# A nanobody against the DNA binding domain of a Neisseriaceae methyltransferase

The binder covered a largely helical surface of the 6-O-methylguanine DNA methyltransferase DNA binding domain protein from Neisseriaceae. Arginines, leucines and aromatic rings lay among small side chains there, bordered by loops that added further positive charge.

Target sequence: MHPKNHHLAYEILSAVSEIPFGKVATYGQIARLIGRDKNARLVGSVLRHAADYGNYPCHRVVNAAGRLVPGWAAQADLLRDEGVELKDETHICLKRYQWDC

Starting nanobody: QVQLVESGGGMVQPGGSLRLSCAASGFTVSNYEMSWVRRAPGKGPEWVSDISDGSGLIWYADSVKGRFTISRDNAKNTLYLQMNSLKPEDTALYYCARDNDYGPGDYDHWGQGTQVTVSS

A model of the two together, with the target as the first chain:
């Protein structure tokens, strides 16, 4: 872990930690919350490496369509454990579950 | 139209160094997370390093930390991997890849790869 020069990563992960239990946020929503509206790609990059920074509720972040992370089988179970119903095998309903912030 | 072309591979003795280049066309490298991924003989792909879009964040696999350095030159639209203190286990075909920004581990474009062989 390289905490120097990683202030932005911790800022992103702090925002992710604020997502309430049973709610989700989109990558773009997190980017906007930290004042970097055009950096949704960076949010995805940081979440890929979140274990380098600590334990964060990355399962609560989905794309703009409500799609879960491809290849992360446990994400769906983590969301179900929080009471989030899946719309299909790979998506949740953003209208119901998106964090209203 | 997106193209990634790796170069700079070769044969080197243990402890040696190589610098790999990845020339990009059809897009601006600083707008994307870019990665180096390697494939050793008979093995699946192994992630090596990522560099973020424009923000200067860099990550390395534990197996290469302290030995490899990723960088990019925005004027040349080129990604680099400086490899020092090379070991036989670094022998692999090295690819640069562009990340598809819909979540971890989803690359949408790859180069052809450049071979690195580390042997006595």
């Amino acid at each position: 872990m390289h905490p120097k020069n990683h202030h932005l990563a911790y800022e992103i992960l702090s925002a992710v930690s604020e997502i309430p239990f049973g709610k989700v946020a989109t990558y773009g929503q997190i980017a906007r919350l930290i004042g970097r509206d055009k950096n949704a790609r960076l949010v995805g990059s940081v979440l890929r490496h979140a274990a380098d920074y600590g334990n964060y509720p990355c399962h609560r972040v989905v794309n703009a369509a409500g799609r879960l992370v491809p290849g992360w089988a446990a994400q769906a179970d983590l969301l179900r454990d929080e009471g989030v119903e899946l719309k299909d095998e790979t998506h949740i309903c953003l209208k119901r579950y998106q964090w209203d912030c | 139209q997106v193209q990634l072309v790796e170069s700079g591979g070769g044969m080197v003795q243990p402890g040696g160094s190589l610098r790999l280049s990845c020339a990009a066309s059809g897009f601006t490298v600083s707008n994307y997370e870019m990665s180096w991924v390697r494939r050793a003989p008979g093995k699946g792909p192994e992630w090596v390093s990522d560099i973020s879009d424009g923000s200067g964040l860099i990550w390395y696999a534990d197996s290469v930390k302290g030995r490899f350095t990723i960088s990019r030159d925005n004027a040349k639209n080129t990604l680099y991997l400086q490899m020092n203190s090379l070991k036989p286990e670094d022998t692999a075909l090295y690819y640069c890849a562009r990340d598809n920004d819909y979540g971890p581990g989803d690359y949408d474009h790859w180069g052809q790869g450049t071979q690195v062989t580390v042997s006595s």

All structures and outcomes here were computed, and none came from an assay. Numbering runs sequentially along each chain, without an antibody scheme. Each candidate was built from and compared with the reference, the best design up to that point.

## 1. W to V at position 59

Carrying W to V at position 59 in CDR2, the binder was predicted to be weaker than the reference. Neither design had a reliable pose, so contacts could not explain the cost of removing the ring.

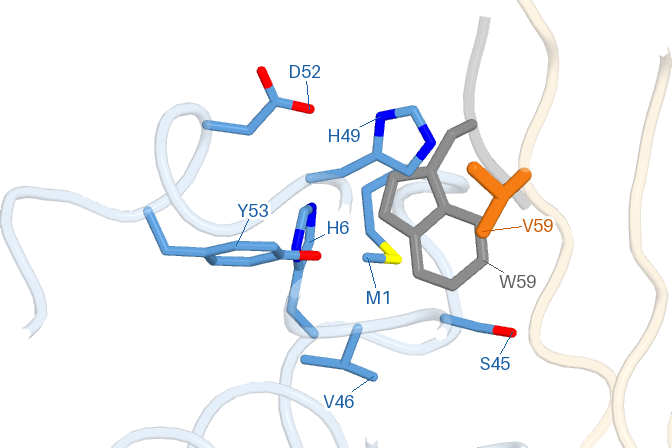
W (gray) to V (orange) at position 59, with target residues including V46, H49 and Y53 in blue. Here and below, any dashes link polar atoms that lie close in one sampled model; the text goes by what most predictions agree on, which may be fewer bonds.

## 2. D to T at position 50

Following D to T at position 50 in CDR2, the target was expected to be bound less well. Losing an acid may have hurt against this basic surface, though the binder's placement remained uncertain.

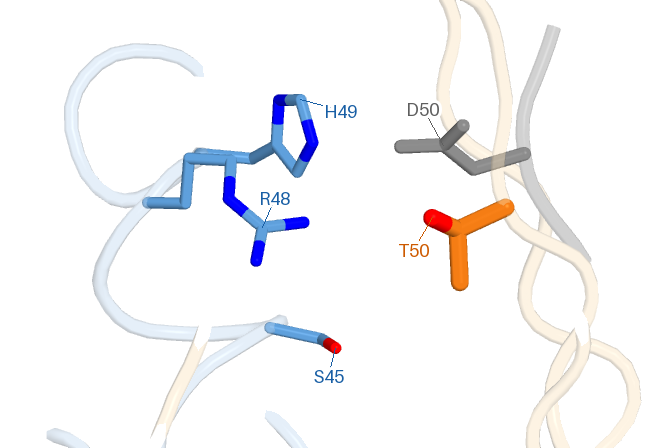
D to T at position 50, with target S45, R48 and H49.

## 3. W to F at position 59

W to F at position 59 seemed to diminish predicted affinity. There was still no dependable pose, but a smaller aromatic ring was apparently an inadequate substitute for tryptophan.

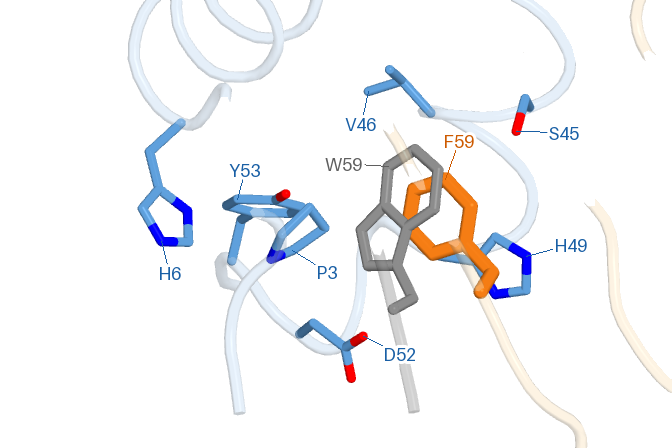
W to F at position 59, with target V46, H49 and Y53.

## 4. Y to E at position 32, S to W at position 55

With Y to E at position 32 in CDR1 and S to W at position 55 in CDR2, the binder was modelled as about equal to the reference. Its placement stayed unresolved, and neither change was kept.

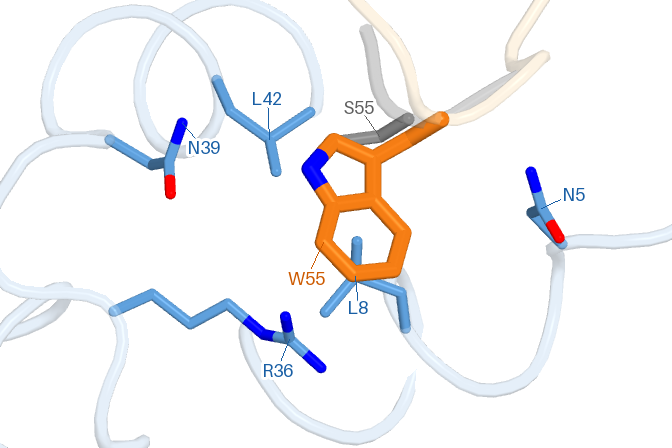
S to W at position 55, with target L8, R36 and L42.

## 5. L to Q at position 57, Y to F at position 102

After L to Q at position 57 and Y to F at position 102, predicted binding was worse. CDR2 had gained an amide and CDR3 had lost a hydroxyl, but no trustworthy pose showed which mattered.

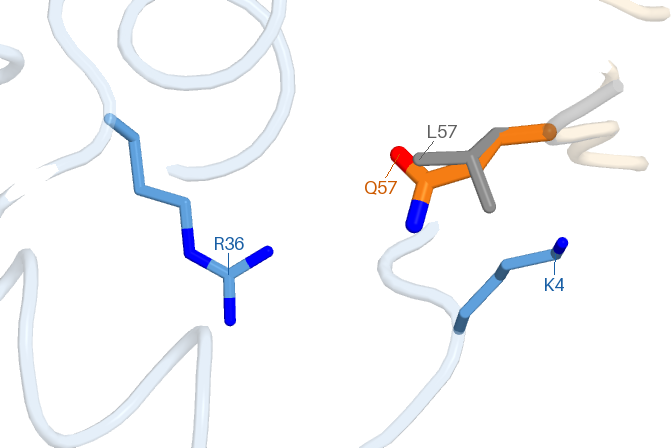
L to Q at position 57, with target K4 and R36 and the old binder laid onto the new pose.

## 6. L to T at position 57, D to E at position 99

L to T at position 57, with D to E at position 99 in CDR3, appeared to lower computed affinity. Contacts again could not be assigned. Both replacements of L57 had been polar, hinting at a hydrophobic preference, though neither was tested alone.

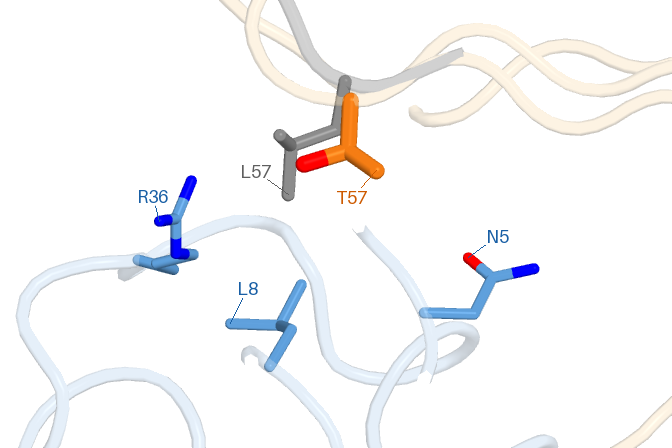
L to T at position 57, with target N5, L8 and R36 and the old binder laid onto the new pose.

## 7. Y to E at position 102

Carrying Y to E at position 102, the binder was predicted to be stronger, and it replaced the starting design as the reference. A well-defined pose emerged, with E102 lying against target R67 and forming a salt bridge to it. An acid in CDR3 plausibly helped orient the nanobody on this positive surface.

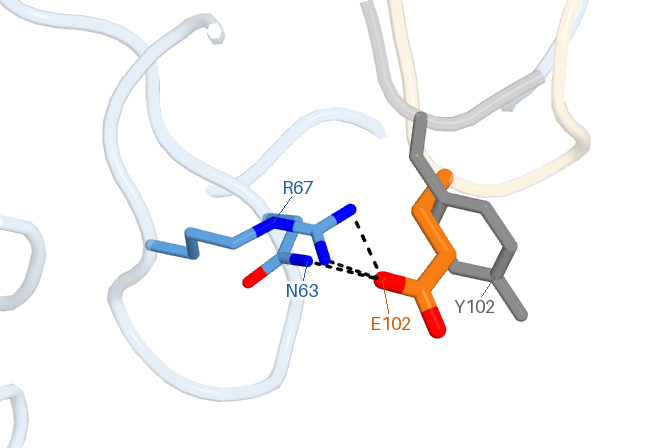
Y to E at position 102, with target N63 and R67.

## 8. G to I at position 105

Following G to I at position 105 in CDR3, the target was expected to be held more weakly. G105 had only grazed target P70, and with isoleucine the pose became uncertain again. The branched side chain may have crowded the loop or restricted its backbone.

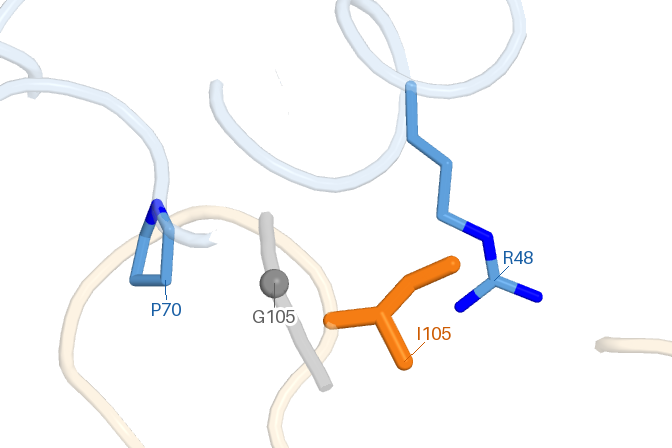
G to I at position 105, with target R48 and P70.

## 9. N to D at position 31, S to P at position 55

N to D at position 31 and S to P at position 55 seemed to enhance predicted affinity greatly, and both were kept. In CDR1, D31 retained the backbone hydrogen bond to target R41. S55 had rested against target L42, whereas P55 reached L8 as well. Binder Y107 lost its hydrogen bond to target R48.

Proline may have stiffened CDR2 against the leucines, and aspartate may have complemented the nearby positive charge, but their contributions were not separated.

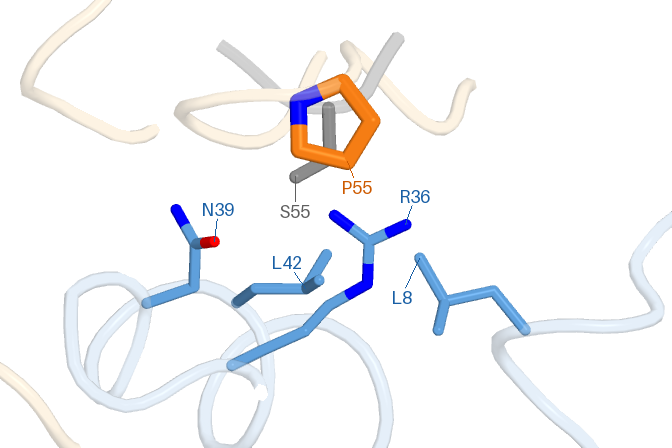
S to P at position 55, with target L8, N39 and L42.

## 10. W to Y at position 59, D to E at position 101

With W to Y at position 59 and D to E at position 101 in CDR3, the binder was modelled as far weaker. Y59 kept contact with target H49 and the hydrogen bond to Y53, and also packed against Y53, but it lost H6, S45 and V46. E101 preserved the salt bridge to target R67, while binder N100 gained a backbone hydrogen bond to R41. Reduced packing was the likelier cause, though the longer acid could have contributed.

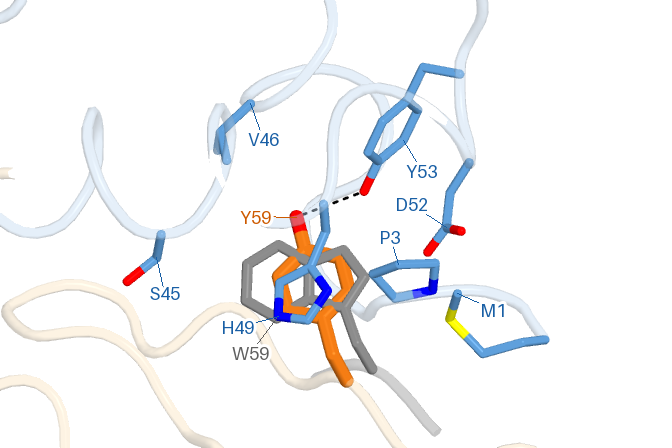
W to Y at position 59, with target S45, V46, H49 and Y53.

## 11. E to L at position 33, D to G at position 106

After E to L at position 33 and D to G at position 106, predicted binding improved, and this candidate became the reference. In CDR1, E33 had hydrogen-bonded to target S45 and formed a salt bridge with R48, whereas L33 only brushed them. Target R48 also lost its bridge to binder D99 but regained the bond from Y107. Position 106 in CDR3 made no lasting contact before or after.

Burying E33 may have cost more than its bonds repaid, or glycine may have let CDR3 settle.

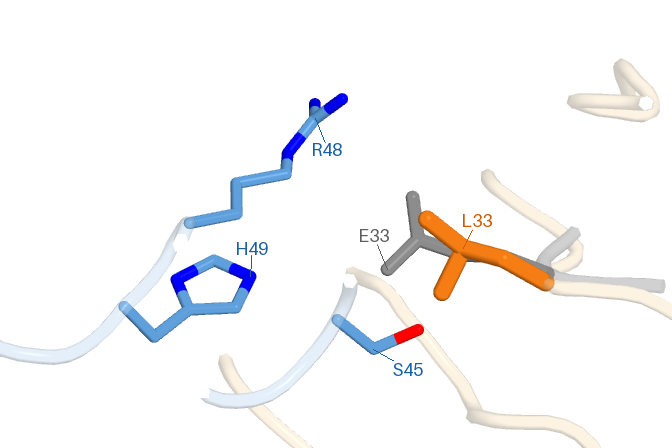
E to L at position 33, with target S45, R48 and H49.

## 12. I to T at position 58

I to T at position 58 in CDR2 seemed to leave computed affinity intact and was not kept. I58 had no consistent partner, and T58 merely skimmed target K4 and H6. The bridge from binder D99 to target R48 returned without evident benefit.

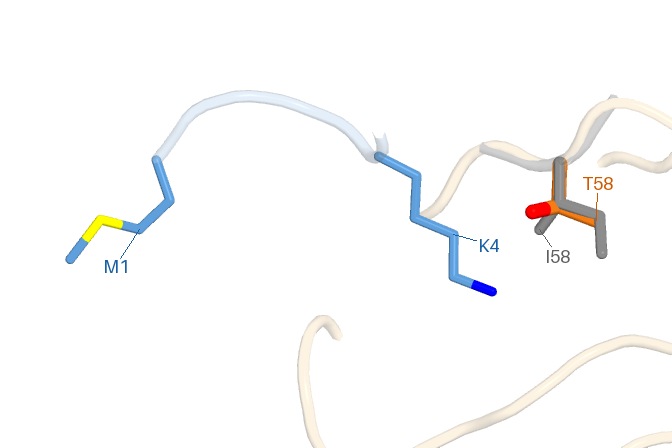
I to T at position 58, with target M1 and K4.

## 13. E to L at position 102, Y to E at position 107

Carrying E to L at position 102 and Y to E at position 107, the binder was predicted to be weaker. E102 had by then settled against target Y27 and A40, whereas L102 lay against R41. The hydrogen bonds from binder Y107 to target R48 and from binder N100 to target R41 disappeared, although L33 gained packing against R48. Either change could have disturbed CDR3.

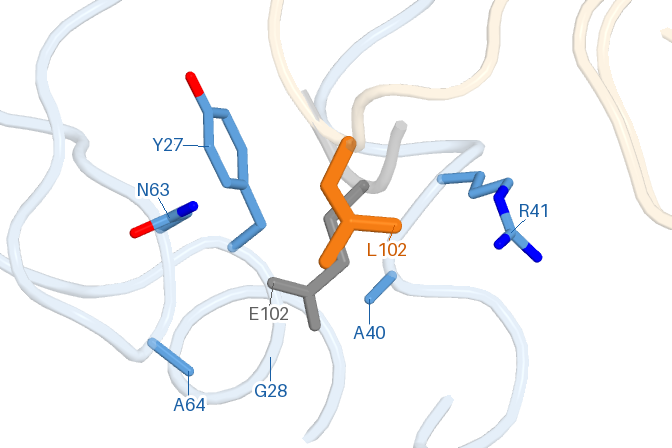
E to L at position 102, with target Y27, A40 and R41.

## 14. P to G at position 104, Y to E at position 107

Following P to G at position 104 and Y to E at position 107, the target was expected to be bound about equally well, and the reference stood. P104 had nestled against target Y27, G44, R48 and V69, while G104 scarcely reached V69 and P70. Target R48 lost the bond from binder Y107 but regained D99, perhaps in compensation. This suggested, without proving, that position 102 had driven the previous candidate's loss.

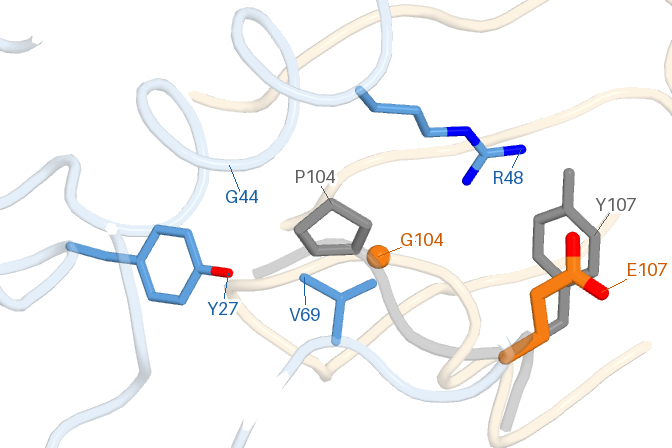
P to G at position 104 and Y to E at position 107, with target Y27, G44, R48 and V69.

## 15. L to D at position 33

L to D at position 33 appeared to cut predicted affinity sharply. D33 made a hydrogen bond to target S45, where leucine had only light contact with S45 and R48. As with E33, stripping water from an acid may have outweighed the bonding gained.

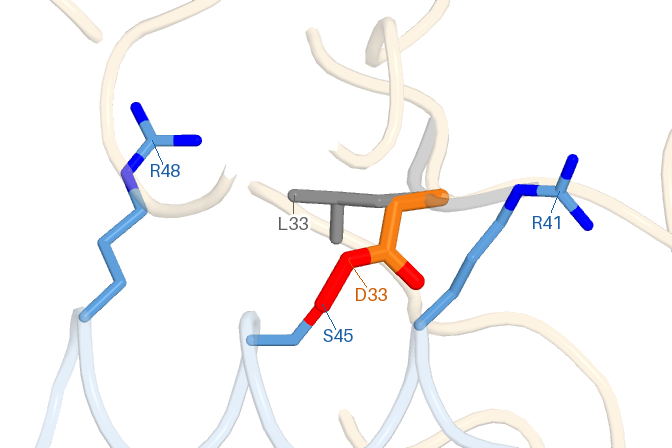
L to D at position 33, with target R41, S45 and R48.

## 16. P to N at position 55

With P to N at position 55, the binder was modelled as weaker. Packing against target L42 gave way to a glancing contact with R36, and binder N100 lost its hydrogen bond to target R41. Proline's rigid, nonpolar ring probably suited this patch better than an amide.

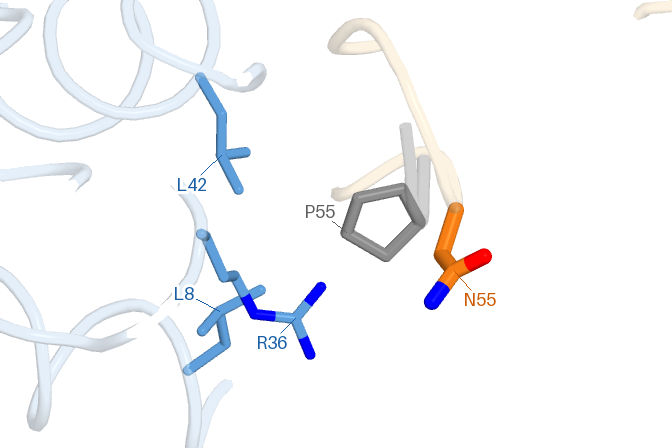
P to N at position 55, with target L8, R36 and L42.

## 17. L to E at position 33, P to S at position 55

After L to E at position 33 and P to S at position 55, both returns to starting residues, predicted binding was far worse. E33 recovered its bonds to target S45 and R48, binder D99 bridged to R48 again, and S55 still met target L42. These contacts did not explain the loss, although a buried acid and a looser CDR2 would fit the earlier results.

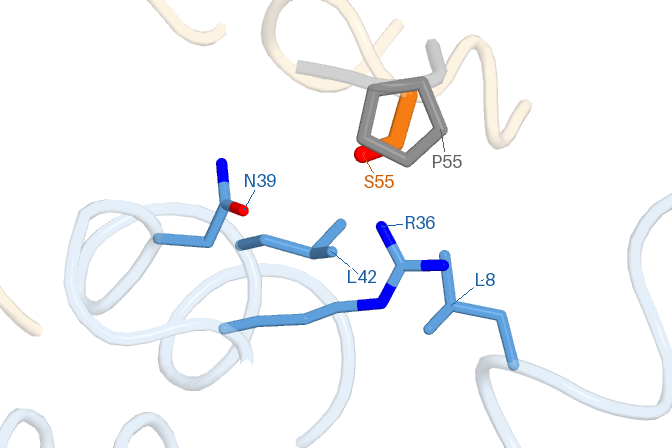
P to S at position 55, with target L8, N39 and L42.

## 18. W to S at position 59

W to S at position 59 seemed to diminish computed affinity severely. W59 had covered target S45, V46 and H49 and hydrogen-bonded to Y53. With serine, presumably too small to span that surface, the binder could no longer be placed reliably.

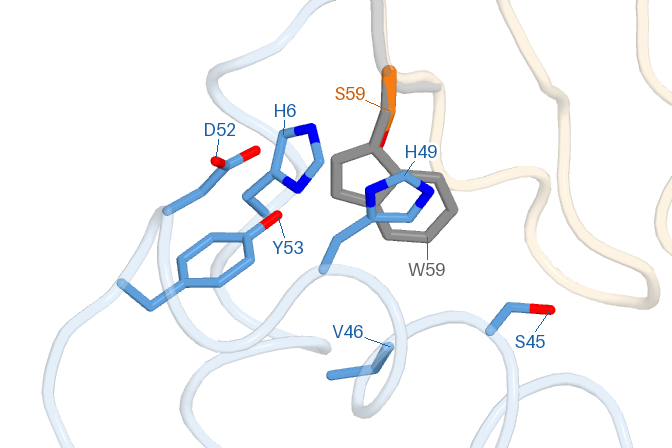
W to S at position 59, with target S45, V46, H49 and Y53 and the variant laid onto the earlier design's pose.

## The resulting design

Candidate 11 was the best overall and was predicted to bind far better than the start, with a confidently modelled interface. It carried N to D at position 31, E to L at 33, S to P at 55, Y to E at 102 and D to G at 106.

Final sequence: QVQLVESGGGMVQPGGSLRLSCAASGFTVSDYLMSWVRRAPGKGPEWVSDISDGPGLIWYADSVKGRFTISRDNAKNTLYLQMNSLKPEDTALYYCARDNDEGPGGYDHWGQGTQVTVSS

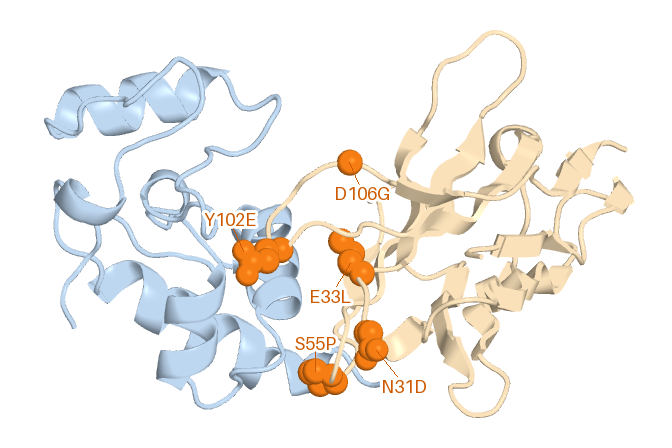
The final complex, with the target pale blue, the binder pale orange and side chains that differ from the start as orange spheres.

## What the predictions favored

In CDR2, the predictions favored tryptophan at 59, where V, F and S each fared worse, and proline at 55. Binder L57 lay against target N5 and L42, and D53 bonded to target N39 and the L42 backbone. Binder D50, preferred over threonine, engaged target R48 and H49, with framework W47 also resting on H49.

Acids were favored selectively. Binder D101 paired with target R67, E102 outperformed tyrosine, and D31 joined Y32 and N100 around target R41. Position 33 did best with nonpolar leucine, and position 105 preferred glycine to isoleucine. Position 58, and the pair 104 and 107, tolerated the changes tried.

The predictions argued against a smaller residue at 59, bulk at 105, small polar replacements at 55 and, less certainly, polarity at 57. They also disfavored an acid at 33, even when it added a hydrogen bond or salt bridge.